Side-chain choices for an antibody against a Nocardia NIPSNAP protein

A surface that mixes greasy side chains, charged groups and exposed backbone poses an awkward problem: a binder must cover the nonpolar parts while compensating the polar ones for the water they lose. This site on a NIPSNAP family protein from Nocardia cyriacigeorgica spreads that mixture across helices, loops and strands.

Target sequence: MRIYQLRMYTLATWDALERYRSVHYLRHLTSFPAFDIGLHGLWAEDSDVPRLYALLSYPAHADPADVAARYLASPELRSDMEGFDTADILEVTATQLTPAPGSPML

Starting antibody Fv: VH: QVQLVQSGAEVKKPGASVKVSCKGSGYTEIFLGNHWVRQAPGQRLEWIGEIDEITLEPKYNQKFKGRVTLTVDISASTAYMELSSLRSEDTAVYYCARRRVIGITYIWGQGTLVTVSS VL: DVVMTQSPLSLPVTPGEPASISCRSSQSLPEWQSRYLFNWYLQKPGQSPQLLIYGVSNRASGVPDRFSGSGSGTDFTLKISRVEAEDVGVYYCMQRLGSPLTFGQGTKVEIK

In silico complex, binder last:
Amino acid sequence: MRIYQLRMYTLATWDALERYRSVHYLRHLTSFPAFDIGLHGLWAEDSDVPRLYALLSYPAHADPADVAARYLASPELRSDMEGFDTADILEVTATQLTPAPGSPML
Amino acid sequence: QVQLVQSGAEVKKPGASVKVSCKGSGYTEIFLGNHWVRQAPGQRLEWIGEIDEITLEPKYNQKFKGRVTLTVDISASTAYMELSSLRSEDTAVYYCARRRVIGITYIWGQGTLVTVSS
Amino acid sequence: DVVMTQSPLSLPVTPGEPASISCRSSQSLPEWQSRYLFNWYLQKPGQSPQLLIYGVSNRASGVPDRFSGSGSGTDFTLKISRVEAEDVGVYYCMQRLGSPLTFGQGTKVEIK
């Protein structure tokens, strides 16, 4: 059973959110598998605030913080984020989730 | 809990350079961004520049006209500010402020006094 | 560059009485963005700046209820409902949208 994490990103502008979700976050589709990180969904919040949600998963016996640290220190992250000003990321939160029995995503 | 420890006070002569370090203590951590700010005696805080700790791209206050270089050693969780061609008006306490990847606030180092005198 | 202008620059106070500090921004900050970009710091003598209020009105961890922030657009206010001795120091407003970070001149609060 994998460990799930819901991440929320608040961007400085709608333009930054569009660049982040359509360019830079999609590059993770190529890089995340090398770290055994699953990307299960990517959504913009339906509101006046530019927020992006990503549902991630990690190996069942891994510490998500350790996996994320390896990725965050990697050249893959640097390549994924090339051209994006990370000052446009105003807030990042992470909520760890455990699948409920009978959840379609286990 | 993450804390930032800066290198010790420095006394320099005009024309010299100084390199101030800013290390995350305890658990090794990657930061999103790093700002350097200084405060001369009796003056307000002044922004020197920032370095994006993910892309490693710096931005500098134009006032410093190429005298400042910001770098990060990610594996050591240490940020550096080097200021060259020092002048007496560069005498100040230099602070680093680093943003953790999770959250919205900055953690500040304790400050490094740099004194430039002949 | 965004210019932040504080008033007053010196604020002698009597313990137990209220205090109010104003900060005016040279550029308007949209309300939802100011929740992330406009902050108040307290710098006690010999210490680094400490976050007091973030996002206009949110108290940082450990900050007493006597501190409150408000404002929008170009005008922001920090209030201390009943000043205590440990509240002395220099208060700064700050904005952090992109570069450069800019600070107000500081308001020195001291017990008279």

Every structure and outcome here comes from computer prediction, with nothing measured in a lab. Antibody residues carry a VH or VL label, and unlabelled residues belong to the target. Numbering runs sequentially along each chain. The starting design serves as the current lead until a mutant displaces it.

The first mutant, VH D52E, lengthens a CDR-H2 aspartate that hydrogen-bonds to the side chain and backbone of Thr86, close to the similarly charged Asp85. The predicted effect is negative. Glutamate keeps those contacts, although VL Tyr36 loses a hydrogen bond to Glu91. The local contacts do not explain the decline.

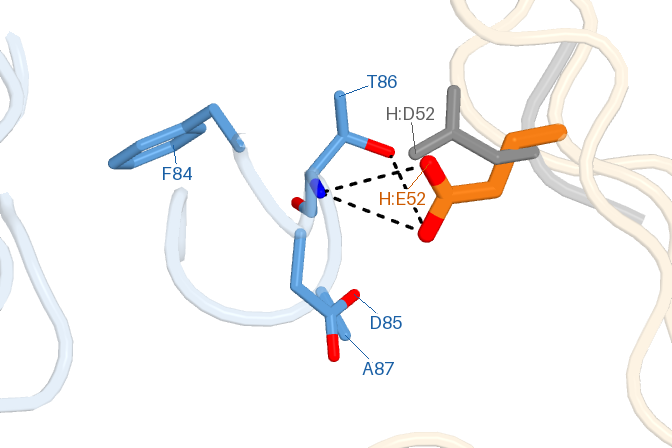
VH D52E, with the old side chain in gray, the new one in orange, and target residues Phe84, Asp85, Thr86 and Ala87 in blue. Dashes in these pictures mark polar contacts in a single prediction; only those that persist from model to model count as bonds in the text.

Next come VH R99W, VL R35Q and VL Y36L together. VH Arg99, in CDR-H3, bonds to the backbone of Ile89 and Leu90. In CDR-L1, VL Arg35 sits near Arg51, while VL Tyr36 touches Thr10, Leu90 and Glu91 and hydrogen-bonds to Arg51 and Glu91. The modelled interface deteriorates sharply. Tryptophan and leucine preserve packing but not the hydrogen bonds, and glutamine finds no partner. Backbone bonds from VH Gly103 to Val92 and VL Gln33 to Ala12 also vanish, so lost backbone recognition may be responsible.

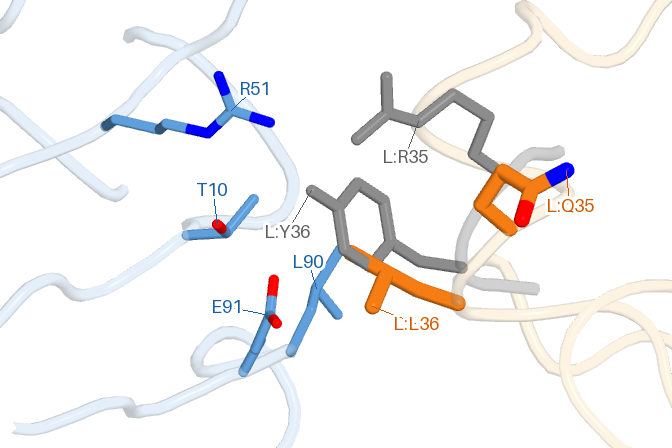
VL Y36L and VL R35Q beside target Thr10, Arg51, Leu90 and Glu91.

VL L97M changes a CDR-L3 leucine that has no lasting contact with the target. Predicted binding is essentially unchanged, and the replacement is not kept. Methionine makes no steady contact either, which probably explains the indifference.

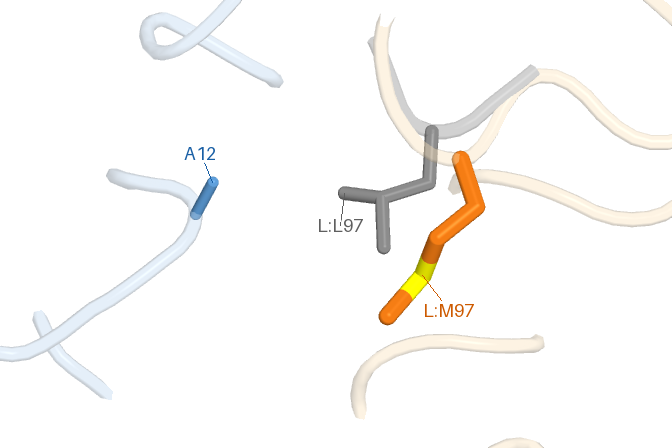
VL L97M with target Ala12.

VL Y36L now appears alone, removing the tyrosine that bonds to Arg51 and Glu91. It outperforms the start in silico and becomes the current lead. Leucine still lies against Thr10, Leu90 and Glu91, and VL Trp32 gains contact with Thr10. A compact nonpolar side chain may let its neighbors settle better, outweighing the lost hydrogen bonds. This also points suspicion at the other two replacements in the earlier triple mutant.

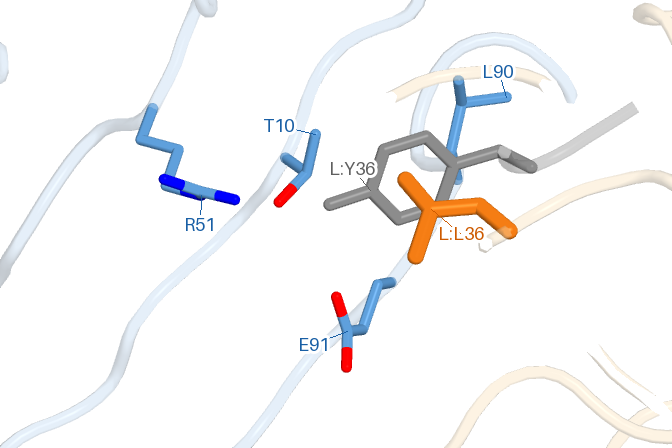
VL Y36L among target Thr10, Arg51, Leu90 and Glu91.

VH I54R, VH L56Y and VH I104Q change three aliphatic residues. In CDR-H2, VH Ile54 nestles among Leu77, Met81 and Thr86, and VH Leu56 leans on Arg78; in CDR-H3, VH Ile104 meets Glu91. The combination is predicted to diminish binding greatly. Tyrosine adds a hydrogen bond to Arg78, but arginine retains only Leu77, glutamine just grazes Glu91, and VH Asp52 loses its bond to the Thr86 backbone. Placing a charge on a greasy helical patch is a plausible cause.

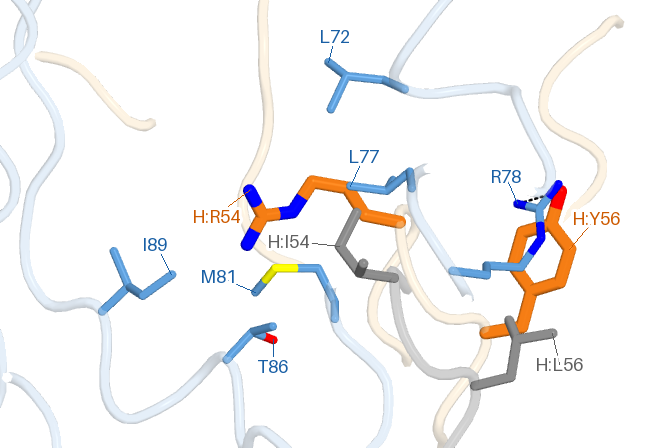
VH I54R and VH L56Y with target residues including Leu77, Arg78, Met81 and Thr86.

Another mutant combines VH L32Q, VH G103K and VL R96M. VH Leu32, in CDR-H1, only brushes Thr86 and Ile89, VH Gly103 pairs its backbone with that of Val92, and VL Arg96, in CDR-L3, bonds to the Leu90 backbone. This set is expected to hurt. Glutamine settles against Thr86 and Ala87, and VH Val101 reaches Val92, but lysine and methionine hold no steady contact. The added packing apparently cannot pay for the missing backbone bonds.

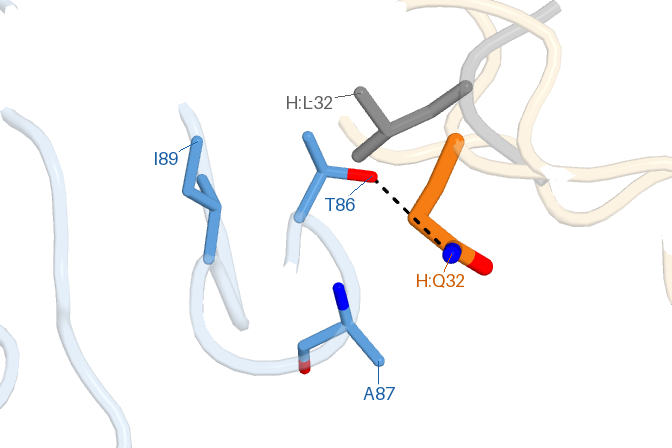
VH L32Q near target Thr86, Ala87 and Ile89.

VH I54R by itself replaces the isoleucine lying against Leu77, Met81 and Thr86. It underperforms the current lead in silico. Arginine reaches the same residues, yet VH Asp52 again lets go of the Thr86 backbone. A long, charged side chain probably suits this patch poorly and disturbs the neighboring bond.

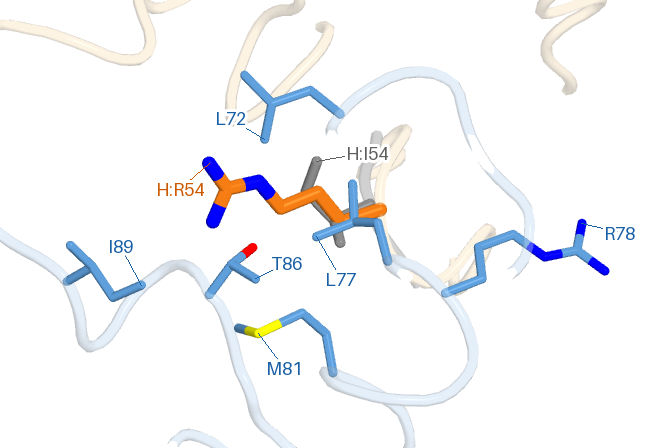
VH I54R with target residues including Leu77, Met81 and Thr86.

VH D52R, VH R99N and VL L36R respectively alter the partner of Thr86, the partner of the Ile89 and Leu90 backbone, and the leucine covering Thr10, Leu90 and Glu91. The predicted effect is strongly negative. The antibody can no longer be placed reliably on the target, so there are no new contacts to interpret.

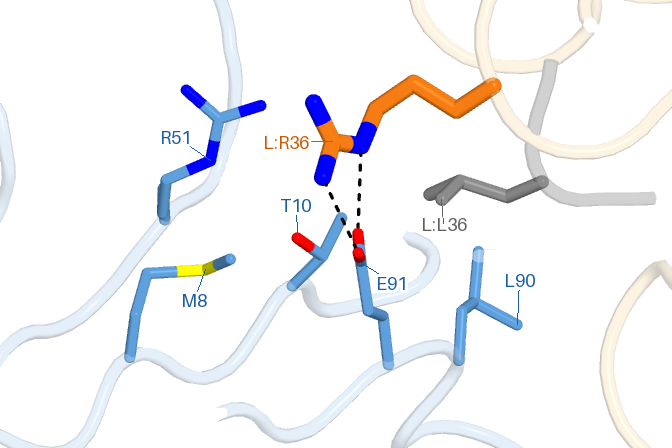
VL L36R with target Met8, Thr10, Arg51, Leu90 and Glu91.

VH I104V trims the isoleucine resting on Glu91. The modelled interface holds about level, and the current lead stays. Valine maintains the contact, suggesting that the extra carbon contributes little.

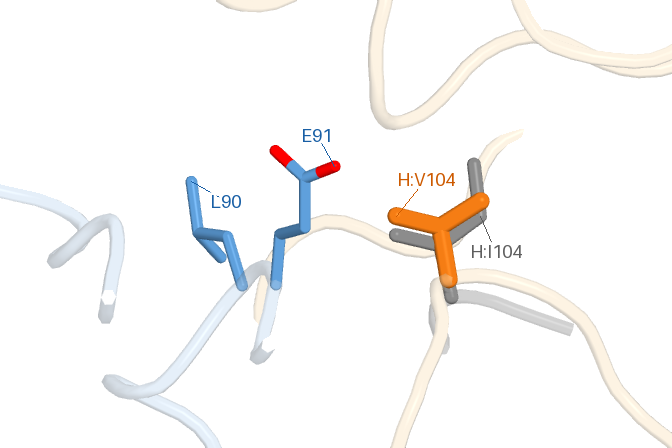
VH I104V next to target Leu90 and Glu91.

VH I30T, VH L32F and VL L97Y follow. In CDR-H1, VH Ile30 touches Leu72 and Ala73 and VH Leu32 skims Thr86 and Ile89, while VL Leu97 has no regular partner. The modelled interface improves, and all three enter the current lead. Phenylalanine presses against Thr86, Ile89 and Val92, threonine keeps only Leu72, and tyrosine makes no lasting contact; VL Leu37 slips off Leu90. The ring may fill spare room, but its contribution is not isolated.

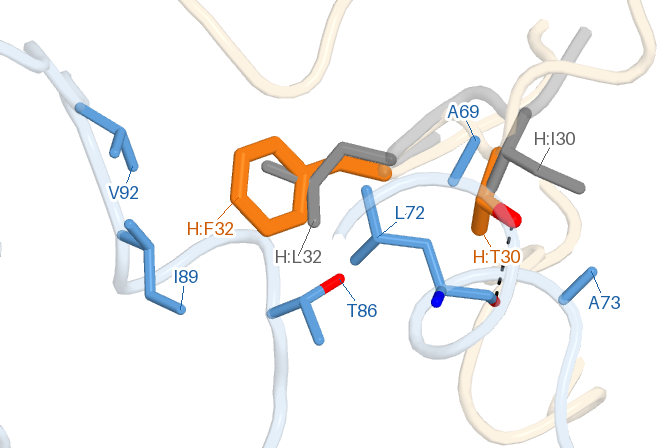
VH L32F and VH I30T with target residues including Leu72, Ala73, Thr86, Ile89 and Val92.

The next mutant carries VH T30L, VH D52N and VL S99F. Beforehand, VH Thr30 touches Leu72, VH Asp52 grips Thr86, and VL Ser99 scarcely reaches Ala87. The trio is predicted to diminish binding. Leucine keeps Leu72, phenylalanine covers Ala87, and VL Leu37 regains Leu90, but asparagine holds only the side-chain bond to Thr86. VH Ile54 also loses Thr86 and VH Leu56 loses Arg78, suggesting that CDR-H2 has loosened.

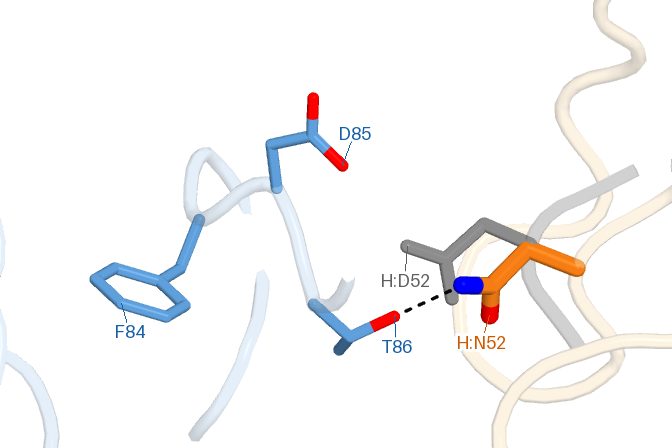
VH D52N beside target Phe84, Asp85 and Thr86.

VH I54R and VH L56R change the residues facing Leu77, Arg78, Met81 and Thr86, while VL L36F enlarges the leucine over Thr10, Leu90 and Glu91. This mutant underperforms by a wide margin in silico. No dependable binding arrangement emerges. Repulsion between the new arginines and Arg78 is conceivable, but there are no contacts to confirm it.

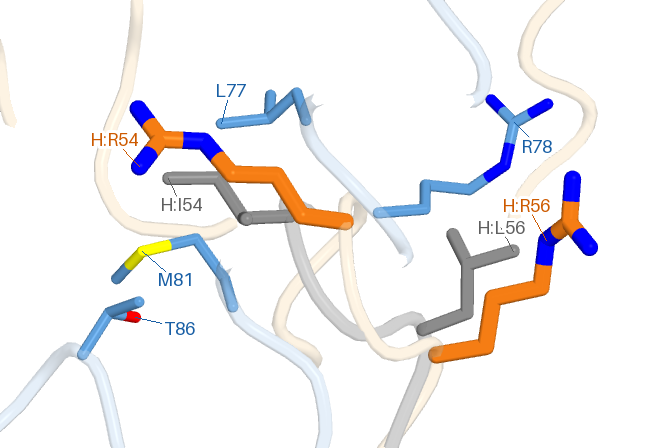
VH I54R and VH L56R with target Leu77, Arg78, Met81 and Thr86.

VH F32L removes the ring touching Thr86, Ile89 and Val92, joined by VH E53L and VL P100A at positions without stable target contacts. Together they are expected to help, and the mutant becomes the current lead. The restored leucine only grazes Thr86 and Ile89, and the other two remain unengaged. Contacts do not explain the gain, though the ring is evidently dispensable in this setting.

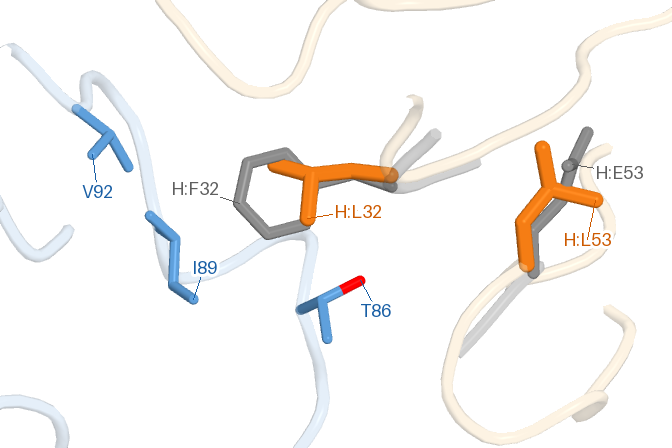
VH F32L and VH E53L with target Thr86, Ile89 and Val92.

VH L32N, VH K59N and VH R99I replace that lightly touching leucine, a CDR-H2 lysine salt-bridged to Asp85, and the arginine bonded to the Ile89 and Leu90 backbone. The modelled interface deteriorates severely. VH Asn32 remains marginal, while VH Asn59 and VH Ile99 disengage. VH Thr30 leaves Ala69 and Leu72, and VH Asp52 loses its backbone bond. Removing two polar anchors at once is the likely problem, although their shares cannot be separated.

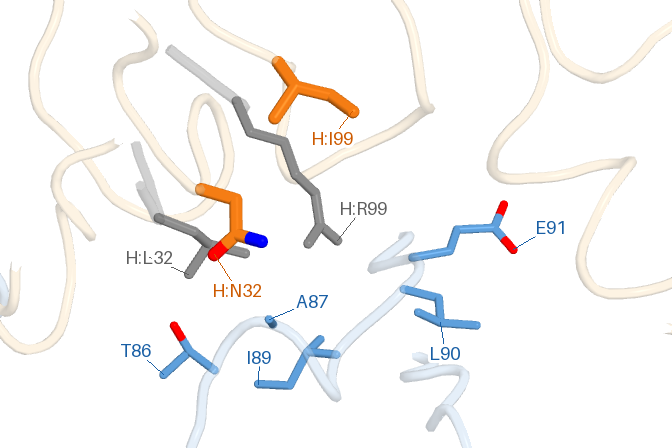
VH R99I and VH L32N with target residues including Thr86, Ile89 and Leu90.

VH I54P, VL W32R and VL R96K change the isoleucine on the Leu77 and Met81 patch, a CDR-L1 tryptophan spanning Thr10, Val49 and Pro50, and an arginine now bonded to the Ala87 backbone. They are expected to hurt a great deal. Proline keeps the isoleucine's partners, and the new arginine trades Thr10 for a bond to the Ala12 backbone. Lysine loses Ala87, however, and VH Asp52 releases the Thr86 backbone. Proline may distort CDR-H2, with the two VL replacements adding to the cost.

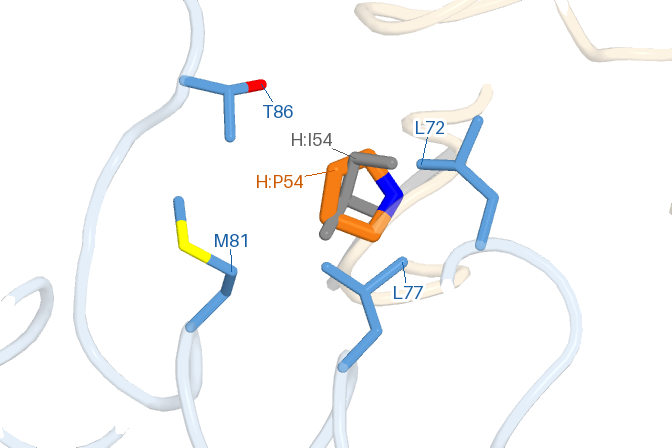
VH I54P with target Leu72, Leu77, Met81 and Thr86.

The best design overall differs from the start by VH I30T, VH E53L, VL Y36L, VL L97Y and VL P100A. It far outperforms the start in silico, and its interface is predicted with confidence.

Its sequence: VH: QVQLVQSGAEVKKPGASVKVSCKGSGYTETFLGNHWVRQAPGQRLEWIGEIDLITLEPKYNQKFKGRVTLTVDISASTAYMELSSLRSEDTAVYYCARRRVIGITYIWGQGTLVTVSS VL: DVVMTQSPLSLPVTPGEPASISCRSSQSLPEWQSRLLFNWYLQKPGQSPQLLIYGVSNRASGVPDRFSGSGSGTDFTLKISRVEAEDVGVYYCMQRYGSALTFGQGTKVEIK

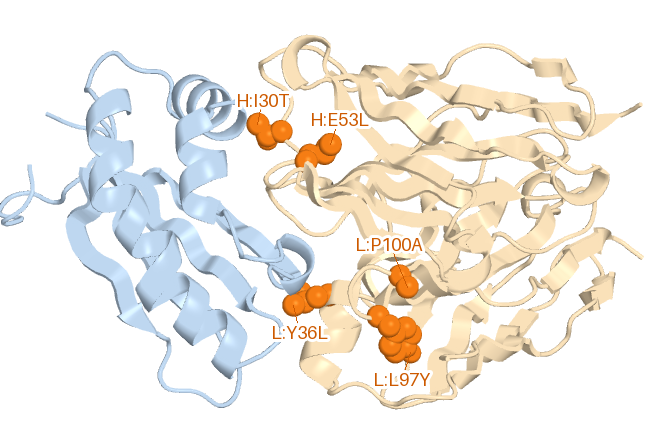
The whole final complex, with the target in pale blue, the antibody in pale orange, and side chains that differ from the start as orange spheres.

For this target, the predictions favor hydrogen bonds to the exposed backbone from Thr86 to Val92, supplied by VH Asp52, VL Arg96, VH Arg99 and VH Gly103, with VH Lys59 pairing with Asp85 nearby. Aspartate is preferred even to glutamate at VH position 52; support for the others comes only from combined replacements. Around those bonds, the predictions favor nonpolar side chains: VH Ile54 on Leu77 and Met81, VH Leu56 along Arg78, VL Trp32 over Val49 and Pro50, and a compact VL Leu36 against Thr10 and Leu90. VH position 104 accepts valine, and VH position 32 and VL position 97 allow some variety. The changes to avoid are arginine on the greasy helical patch and replacements that give up backbone hydrogen bonds, even when they add packing elsewhere.